Target, heme oxygenase: MLDIKELTKEVHTNAERQEFVKTLMSGFINPKHYAIFLYNQLICYSTVERYAIDNGLFKDTEGLQRAEHIHYDVKTLWPSDNPPLITQSTADYCKHVDSIKEDPQKLYCHIYARHLGDLSGGQMIKRKTPGPNRYYQFKDGQVKEWKNIVRERINGYLNVYQHTIVPETKLVFEYATRLFAEMKEIEPYLDSLIRVLEGKGGSGSTMPEENKAPSNVGQVMTSEYIEKNPLEQ

Starting minibinder, 75 residues: MSEFRKYSAEEFEELIEILAKEKVPYKLARALLEQVALWSAGGGEENREILEKALREHPDNPDLRRAVREVLKRI

Predicted structure:
């Protein structure tokens, strides 16, 4: 019998072996480094969730949605009015998700890979990472039921559309691998880059009110970034 | 009105000097320059002048020069 977990095991394992995952599990990740990672996750989750909601894919599992919780964590860890770095893998991922925005079978592969992973693996990660960790928090008493629903739905798609579901699910893990590699690449330059990216002086108390970003900056940024990002080529 | 605070020309030039000093690899340098240029207060003409100055001031940094040239093609 087909099992999406076994069919995607190699790419899933490769993502989990990335050096950045060791940094996440270390207990010592720089809070600003983690905020940059979370901001990229925010953009990815906001994009997937918008289209998943449009396709009704969170029926009976609405509490799986992560974007508002990731946004809260980012605001706590990155109080600057300037955005964190957006990576190439994030831009490419969002472009891909936009191209499948009307394909519920492919979109559900992203829920399987991302949201089920958060339900399962996130419990270890949140014990090690700084900040409020709302990203990994789920309503008590619902986790087992939500896991079962997600597994039943992805296996339902897999049984009918194997040639679509397996490649798309692998692609989600490959994008995760790219993001983890990019997060590792910035590590030697972190102190210098954070200074420029955050800008001067802390909270923005010296910044005119008309120049401040709104509190939902990640969702707004995603739309404008995709349309104006020169990296899309 | 902008939903983000825009980067000043000073912040953009500071990024370039950091990229040069740290010898940041091409792909990361390009991503950083593109983001700061996208959200710069100065607009396209000022951004172009800043990037062209970087080419003049850093003749011996191939990764930075490559990143700057790629961004110049897109703005």
């Amino acid at each position: 019998m087909l099992d999406i977990k076994e069919l995607t095991k190699e790419v899933h394992t490769n993502a989990e072996r990335q050096e950045f995952v060791k940094t996440l599990m270390s207990g010592f990740i720089n809070p600003k480094h983690y905020a940059i990672f979370l901001y990229n996750q925010l953009i990815c989750y906001s994009t997937v969730e918008r289209y998943a909601i449009d396709n009704g894919l969170f029926k009976d599992t609405e509490g799986l949605q992560r974007a508002e919780h990731i946004h809260y964590d980012v605001k706590t860890l990155w109080p600057s009015d300037n955005p964190p770095l957006i990576t190439q893998s994030t831009a490419d991922y969002c472009k891909h998700v936009d191209s499948i925005k009307e394909d519920p079978q492919k979109l559900y592969c992203h829920i399987y890979a991302r949201h089920l992973g958060d339900l399962s693996g996130g419990q270890m990660i949140k014990r090690k990472t700084p900040g409020p960790n709302r990203y990994y928090q789920f309503k008590d008493g619902q986790v087992k039921e939500w896991k079962n629903i997600v597994r039943e739905r992805i296996n339902g798609y897999l049984n009918v559309y194997q040639h679509t579901i397996v490649p798309e699910t692998k692609l989600v893990f490959e994008y995760a691998t790219r993001l983890f590699a990019e997060m590792k690449e910035i590590e030697p330059y972190l102190d210098s880059l954070i200074r420029v990216l955050e800008g001067k002086g802390g909270s923005g108390s010296t910044m005119p009110e008309e120049n401040k970003a709104p509190s939902n900056v990640g969702q707004v940024m995603t739309s404008e970034y995709i349309e104006k990002n020169p990296l899309e080529q | 009105m902008s939903e983000f605070r825009k980067y000043s020309a000073e912040e953009f030039e500071e990024l370039i000097e950091i990229l040069a000093k740290e010898k940041v690899p091409y792909k990361l340098a390009r991503a950083l320059l593109e983001q700061v240029a996208l959200w710069s207060a100065g607009g396209g003409e000022e951004n172009r002048e800043i990037l062209e100055k970087a080419l003049r001031e850093h003749p011996d940094n191939p990764d930075l020069r490559r990143a700057v040239r790629e961004v110049l093609k897109r703005i």

The site pairs a helical face of the target, including I186, Y189, S192, L193, V196 and L197, with a loop from D81 to I86. The binder's first two helices and adjoining loops cover both, and also reach the target's C-terminal stretch. All structures and binding outcomes here are computed predictions, not measurements. Each variant is compared with the baseline, the best design so far.

## Variant 1: F4L, R5Y, E22K

For F4L, R5Y and E22K together, predicted binding is steady. The pose shifts, and binder positions 4 and 5 lose their hold on the target, including N82. K22 still lies against target Y189 but lacks the glutamate's hydrogen bond to S192. These lost contacts appear dispensable in this combination. The starting design remains the baseline.

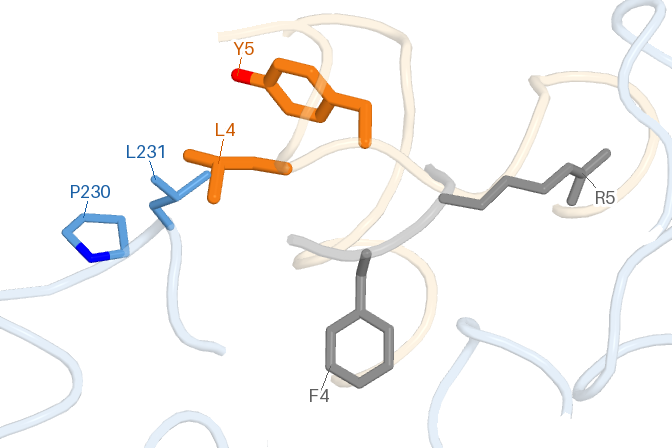
F4L and R5Y near target P230 and L231, with the old binder laid onto the new pose, old side chains gray, new ones orange and target residues blue. Here and below, any dashes link polar atoms that lie close in one sampled model; a bond that most other predictions lack is treated as absent in the text.

## Variant 2: L28V

The predicted verdict on L28V is neutral. In the binder's second helix, leucine touches target I186 and Y189, whereas the shorter valine meets E185 and I186 in a shifted pose. Binder E14 also leaves target V196. Either hydrophobic side chain seems adequate, and leucine stays.

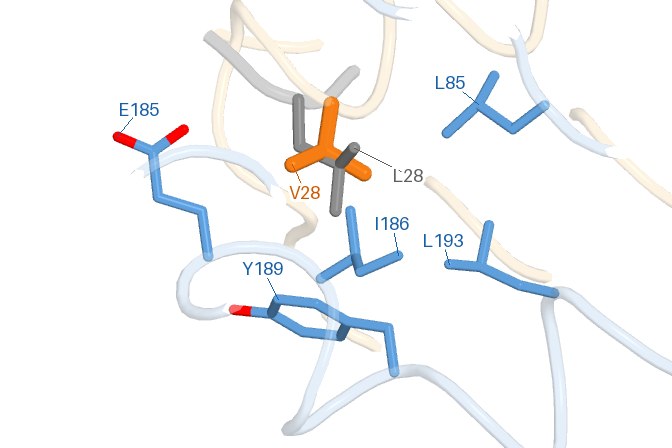
L28V among target E185, I186 and Y189.

## Variant 3: F4N

Predicted binding improves after F4N. The phenylalanine in the binder's opening loop rests against target Y39, N82, P83 and M221, while asparagine finds no lasting partner. Elsewhere, binder E11 gains contact with target K200, and binder W39 with target P83. Removing the ring may let other residues settle, although the variant containing F4L shows no such benefit. F4N enters the baseline.

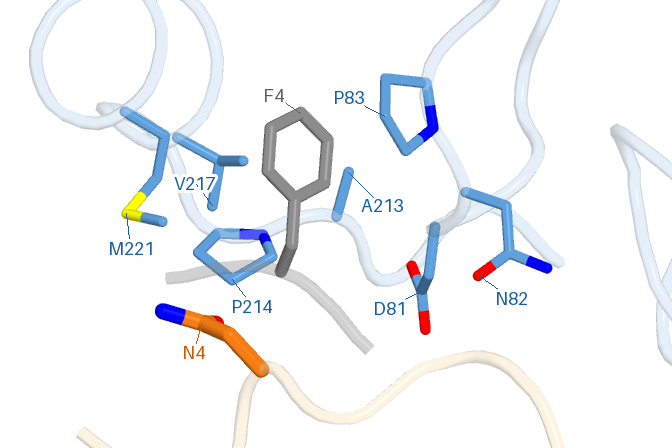
F4N with target N82, P83 and M221.

## Variant 4: L32I

The L32I mutation compromises predicted affinity. From the second helix, leucine reaches target L85, L193 and L197; isoleucine misses L197. Both are equally large and hydrophobic, so branching closer to the backbone probably fits this leucine cluster less well. L32 is retained.

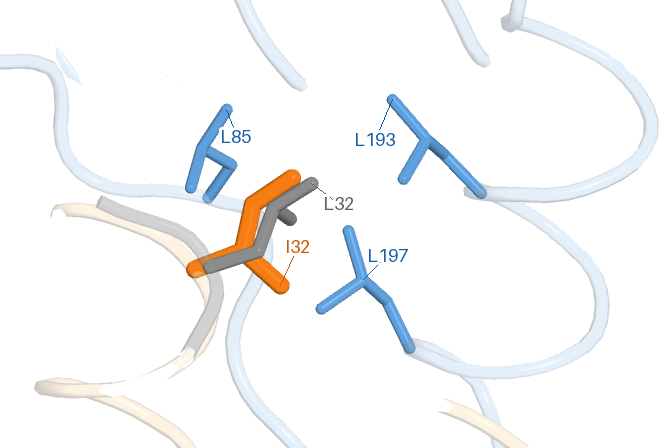
L32I against target L85, L193 and L197.

## Variant 5: Y7F

Relative to the baseline, Y7F lowers predicted affinity. This loop tyrosine lies against target N82 and L197 and hydrogen-bonds to the L197 backbone. Phenylalanine keeps the packing and adds target P83, but lacks the hydroxyl and loses the bond. That may explain the drop, though the pose also moves and binder E11 leaves target K200. Tyrosine stays.

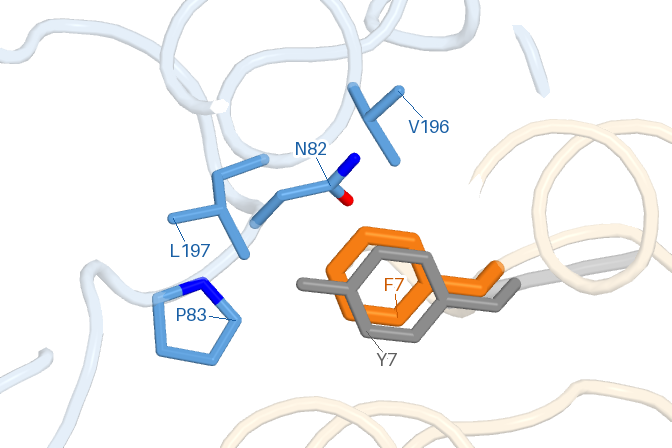
Y7F beside target N82, P83 and L197.

## Variant 6: L28V with N4 in place

L28V on the binder now carrying N4 leaves predicted binding flat. Valine again trades target Y189 for E185 while holding I186, and the shifted pose separates binder E11 from target K200. Losing that contact therefore need not be costly. The baseline is unchanged.

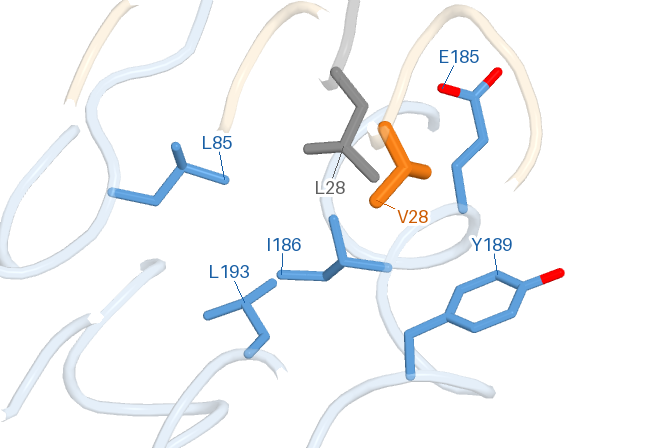
L28V with target E185, I186, Y189 and L193.

## Variant 7: L38M

For L38M, modelled binding holds level. This second-helix position switches from target Y225 to M221 as the pose adjusts. One nonpolar contact plausibly substitutes for another, and the mutation is not carried forward.

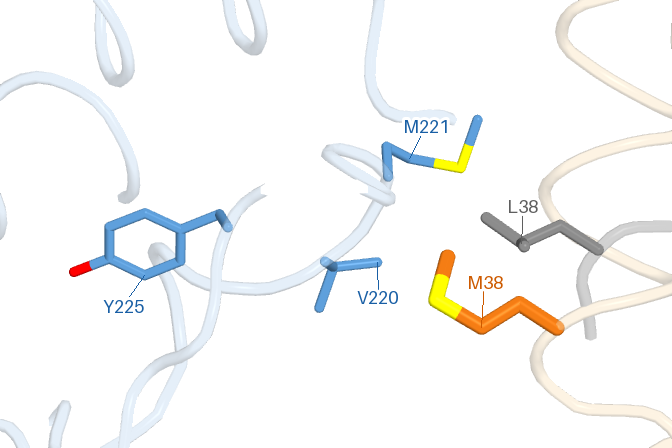
L38M near target V220, M221 and Y225.

## Variant 8: I18T

The computed verdict on I18T is neutral. Threonine, branched near the backbone like isoleucine, preserves this first-helix position's packing against target S192 and V196, so shape may compensate for added polarity. In the altered pose, binder R5 bonds to the backbone of target D81, and binder E11 loses target K200. Isoleucine stays.

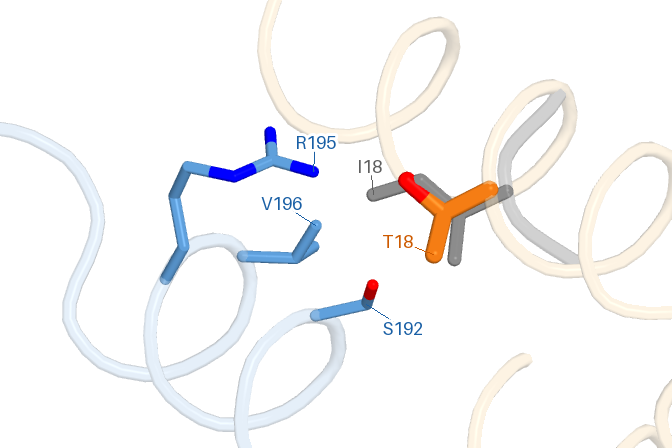
I18T facing target S192, R195 and V196.

## Variant 9: Y7R, R30E, W39G

Predicted binding deteriorates sharply after Y7R, R30E and W39G. In the baseline, binder Y7 bridges target N82 and L197, binder W39 covers target P83, and binder R30 only grazes target L231 and Q233. The variant cannot be placed reliably, so its contacts are unknown. Losing both aromatic rings is a plausible cause, but no mutation is isolated, and none is kept.

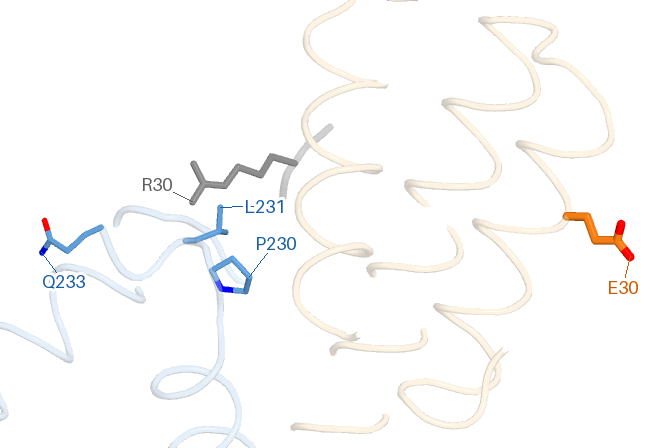
R30E near target P230, L231 and Q233, with the variant laid onto the earlier pose.

## Variant 10: V24I

The V24I mutation spares predicted affinity. In the loop between the binder's first two helices, either residue leans on target Y189. The extra carbon finds no new partner, and valine remains.

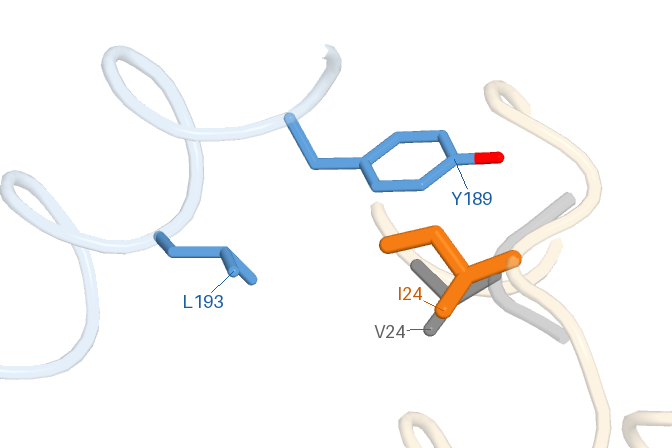
V24I beside target Y189 and L193.

## Variant 11: A31I

Against the baseline, A31I raises predicted affinity. The second-helix alanine scarcely reaches target L85 and L231, whereas isoleucine packs against Q88 in a shifted pose. A larger side chain probably closes a gap here. I31 joins N4 in the baseline.

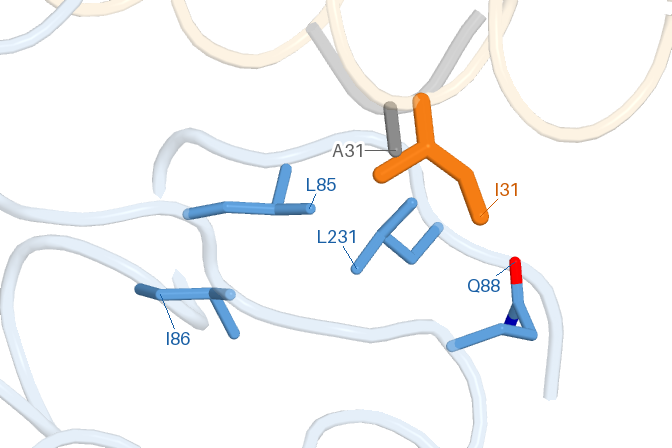
A31I with target L85, I86, Q88 and L231.

## Variant 12: E22R, P25D, I31M

E22R, P25D and I31M on the binder send predicted binding far down. Beforehand, binder E22 and P25 both touch target Y189, E22 bonds to target S192, and binder I31 meets target Q88. No dependable pose emerges afterward. Reversing one charge and adding another in place of a rigid proline may disrupt packing around Y189, but I31M could also contribute. The baseline stands.

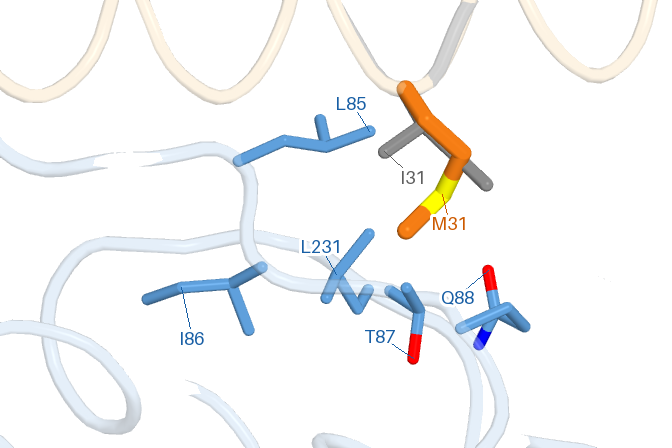
I31M near target I86, T87 and Q88, with the variant laid onto the earlier pose.

## Variant 13: I18Q

For I18Q, predicted binding is much lower. Glutamine keeps target S192 but loses V196. As the pose moves, binder E14 also leaves V196, and binder R30 loses a hydrogen bond to target Q88. Since threonine is tolerated on an earlier baseline, the likelier problem is glutamine's long, flexible shape rather than polarity alone. I18 is retained.

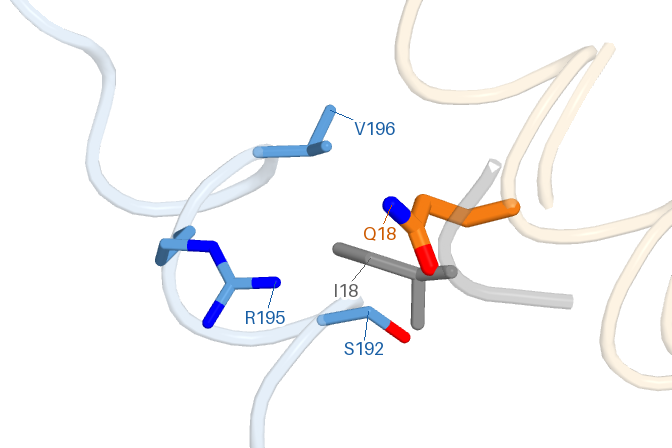
I18Q facing target S192, R195 and V196.

## Variant 14: I31N, L38V, W39L

The predicted verdict on I31N, L38V and W39L, all in the second helix, is a large gain. Binder N31 exchanges packing against target Q88 for a hydrogen bond to the I86 backbone. Binder V38 meets target I226, where L38 no longer has a stable partner, and binder L39 preserves the tryptophan's contact with target P83. The pose shifts, and binder R30 loses its bond to target Q88.

An amide suits exposed loop backbone, and smaller hydrophobic residues may seat the helix better, but their contributions cannot be separated. All three enter the baseline.

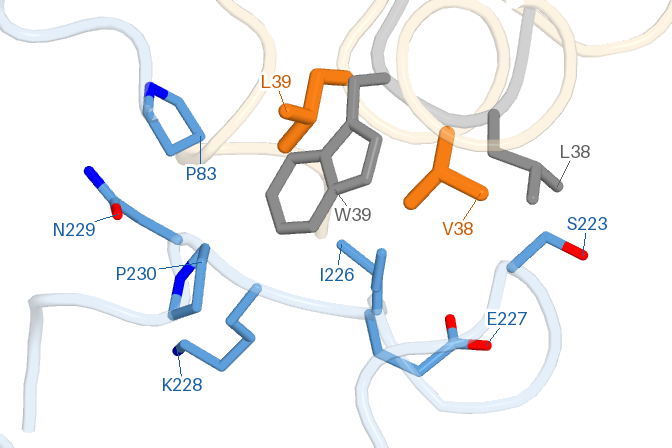
W39L and L38V near target P83 and I226.

## Variant 15: Y7R, E11Q, R30E

Predicted binding deteriorates greatly after Y7R, E11Q and R30E. Binder R7 still touches target N82 and bonds to the P83 and L197 backbones, but loses tyrosine's packing against L197. Binder Q11 lacks the glutamate's bond to the backbone of target K200, and position 30 gives up a marginal contact with target Q88.

In the shifted pose, binder L32 also leaves target L197. Binder Q35 gains packing against target I86 but loses L85 and its bond to the P84 backbone. Hydrogen bonds may be a poor substitute for covering L197, though Y7R is never tested alone. None is kept.

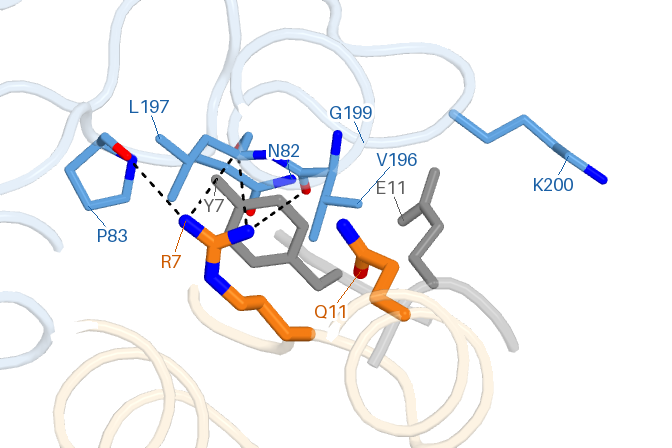
Y7R and E11Q with target N82, P83, L197 and K200.

## What the predictions favor

The best design overall is variant 14, carrying F4N, A31N, L38V and W39L, with predicted binding far better than the start.

Its sequence: MSENRKYSAEEFEELIEILAKEKVPYKLARNLLEQVAVLSAGGGEENREILEKALREHPDNPDLRRAVREVLKRI

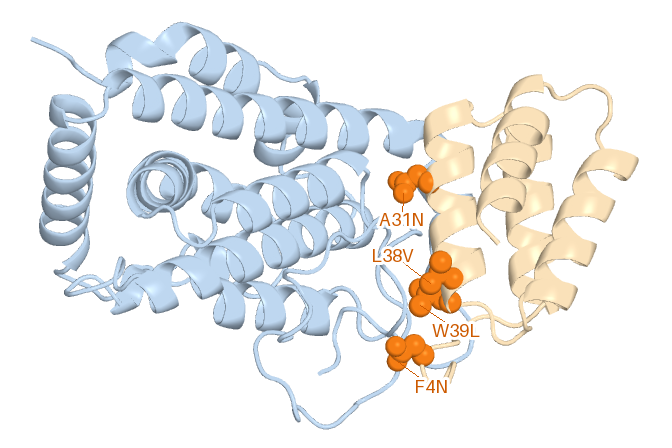
The final complex, with the target pale blue, the binder pale orange and side chains that differ from the start as orange spheres.

On the target's helical face, the predictions favor closely fitted hydrophobic side chains: leucine at binder position 32 for target L85, L193 and L197, and a compact, branched residue at 18 for target V196. Tyrosine at binder position 7 supplies both packing and a backbone hydrogen bond at target L197. Binder E22, V24, P25 and L28 surround target Y189, with room for conservative swaps at 24 and 28.

Along the target's loop, the favored design offers amides at binder positions 31 and 35 to the backbone. It combines them with modest aliphatic residues at 38 and 39, and needs no ring at 4. The predictions argue against isoleucine at 32, glutamine at 18, phenylalanine at 7, and the tested combinations that put new charges at 7 and 30 or at 22 and 25.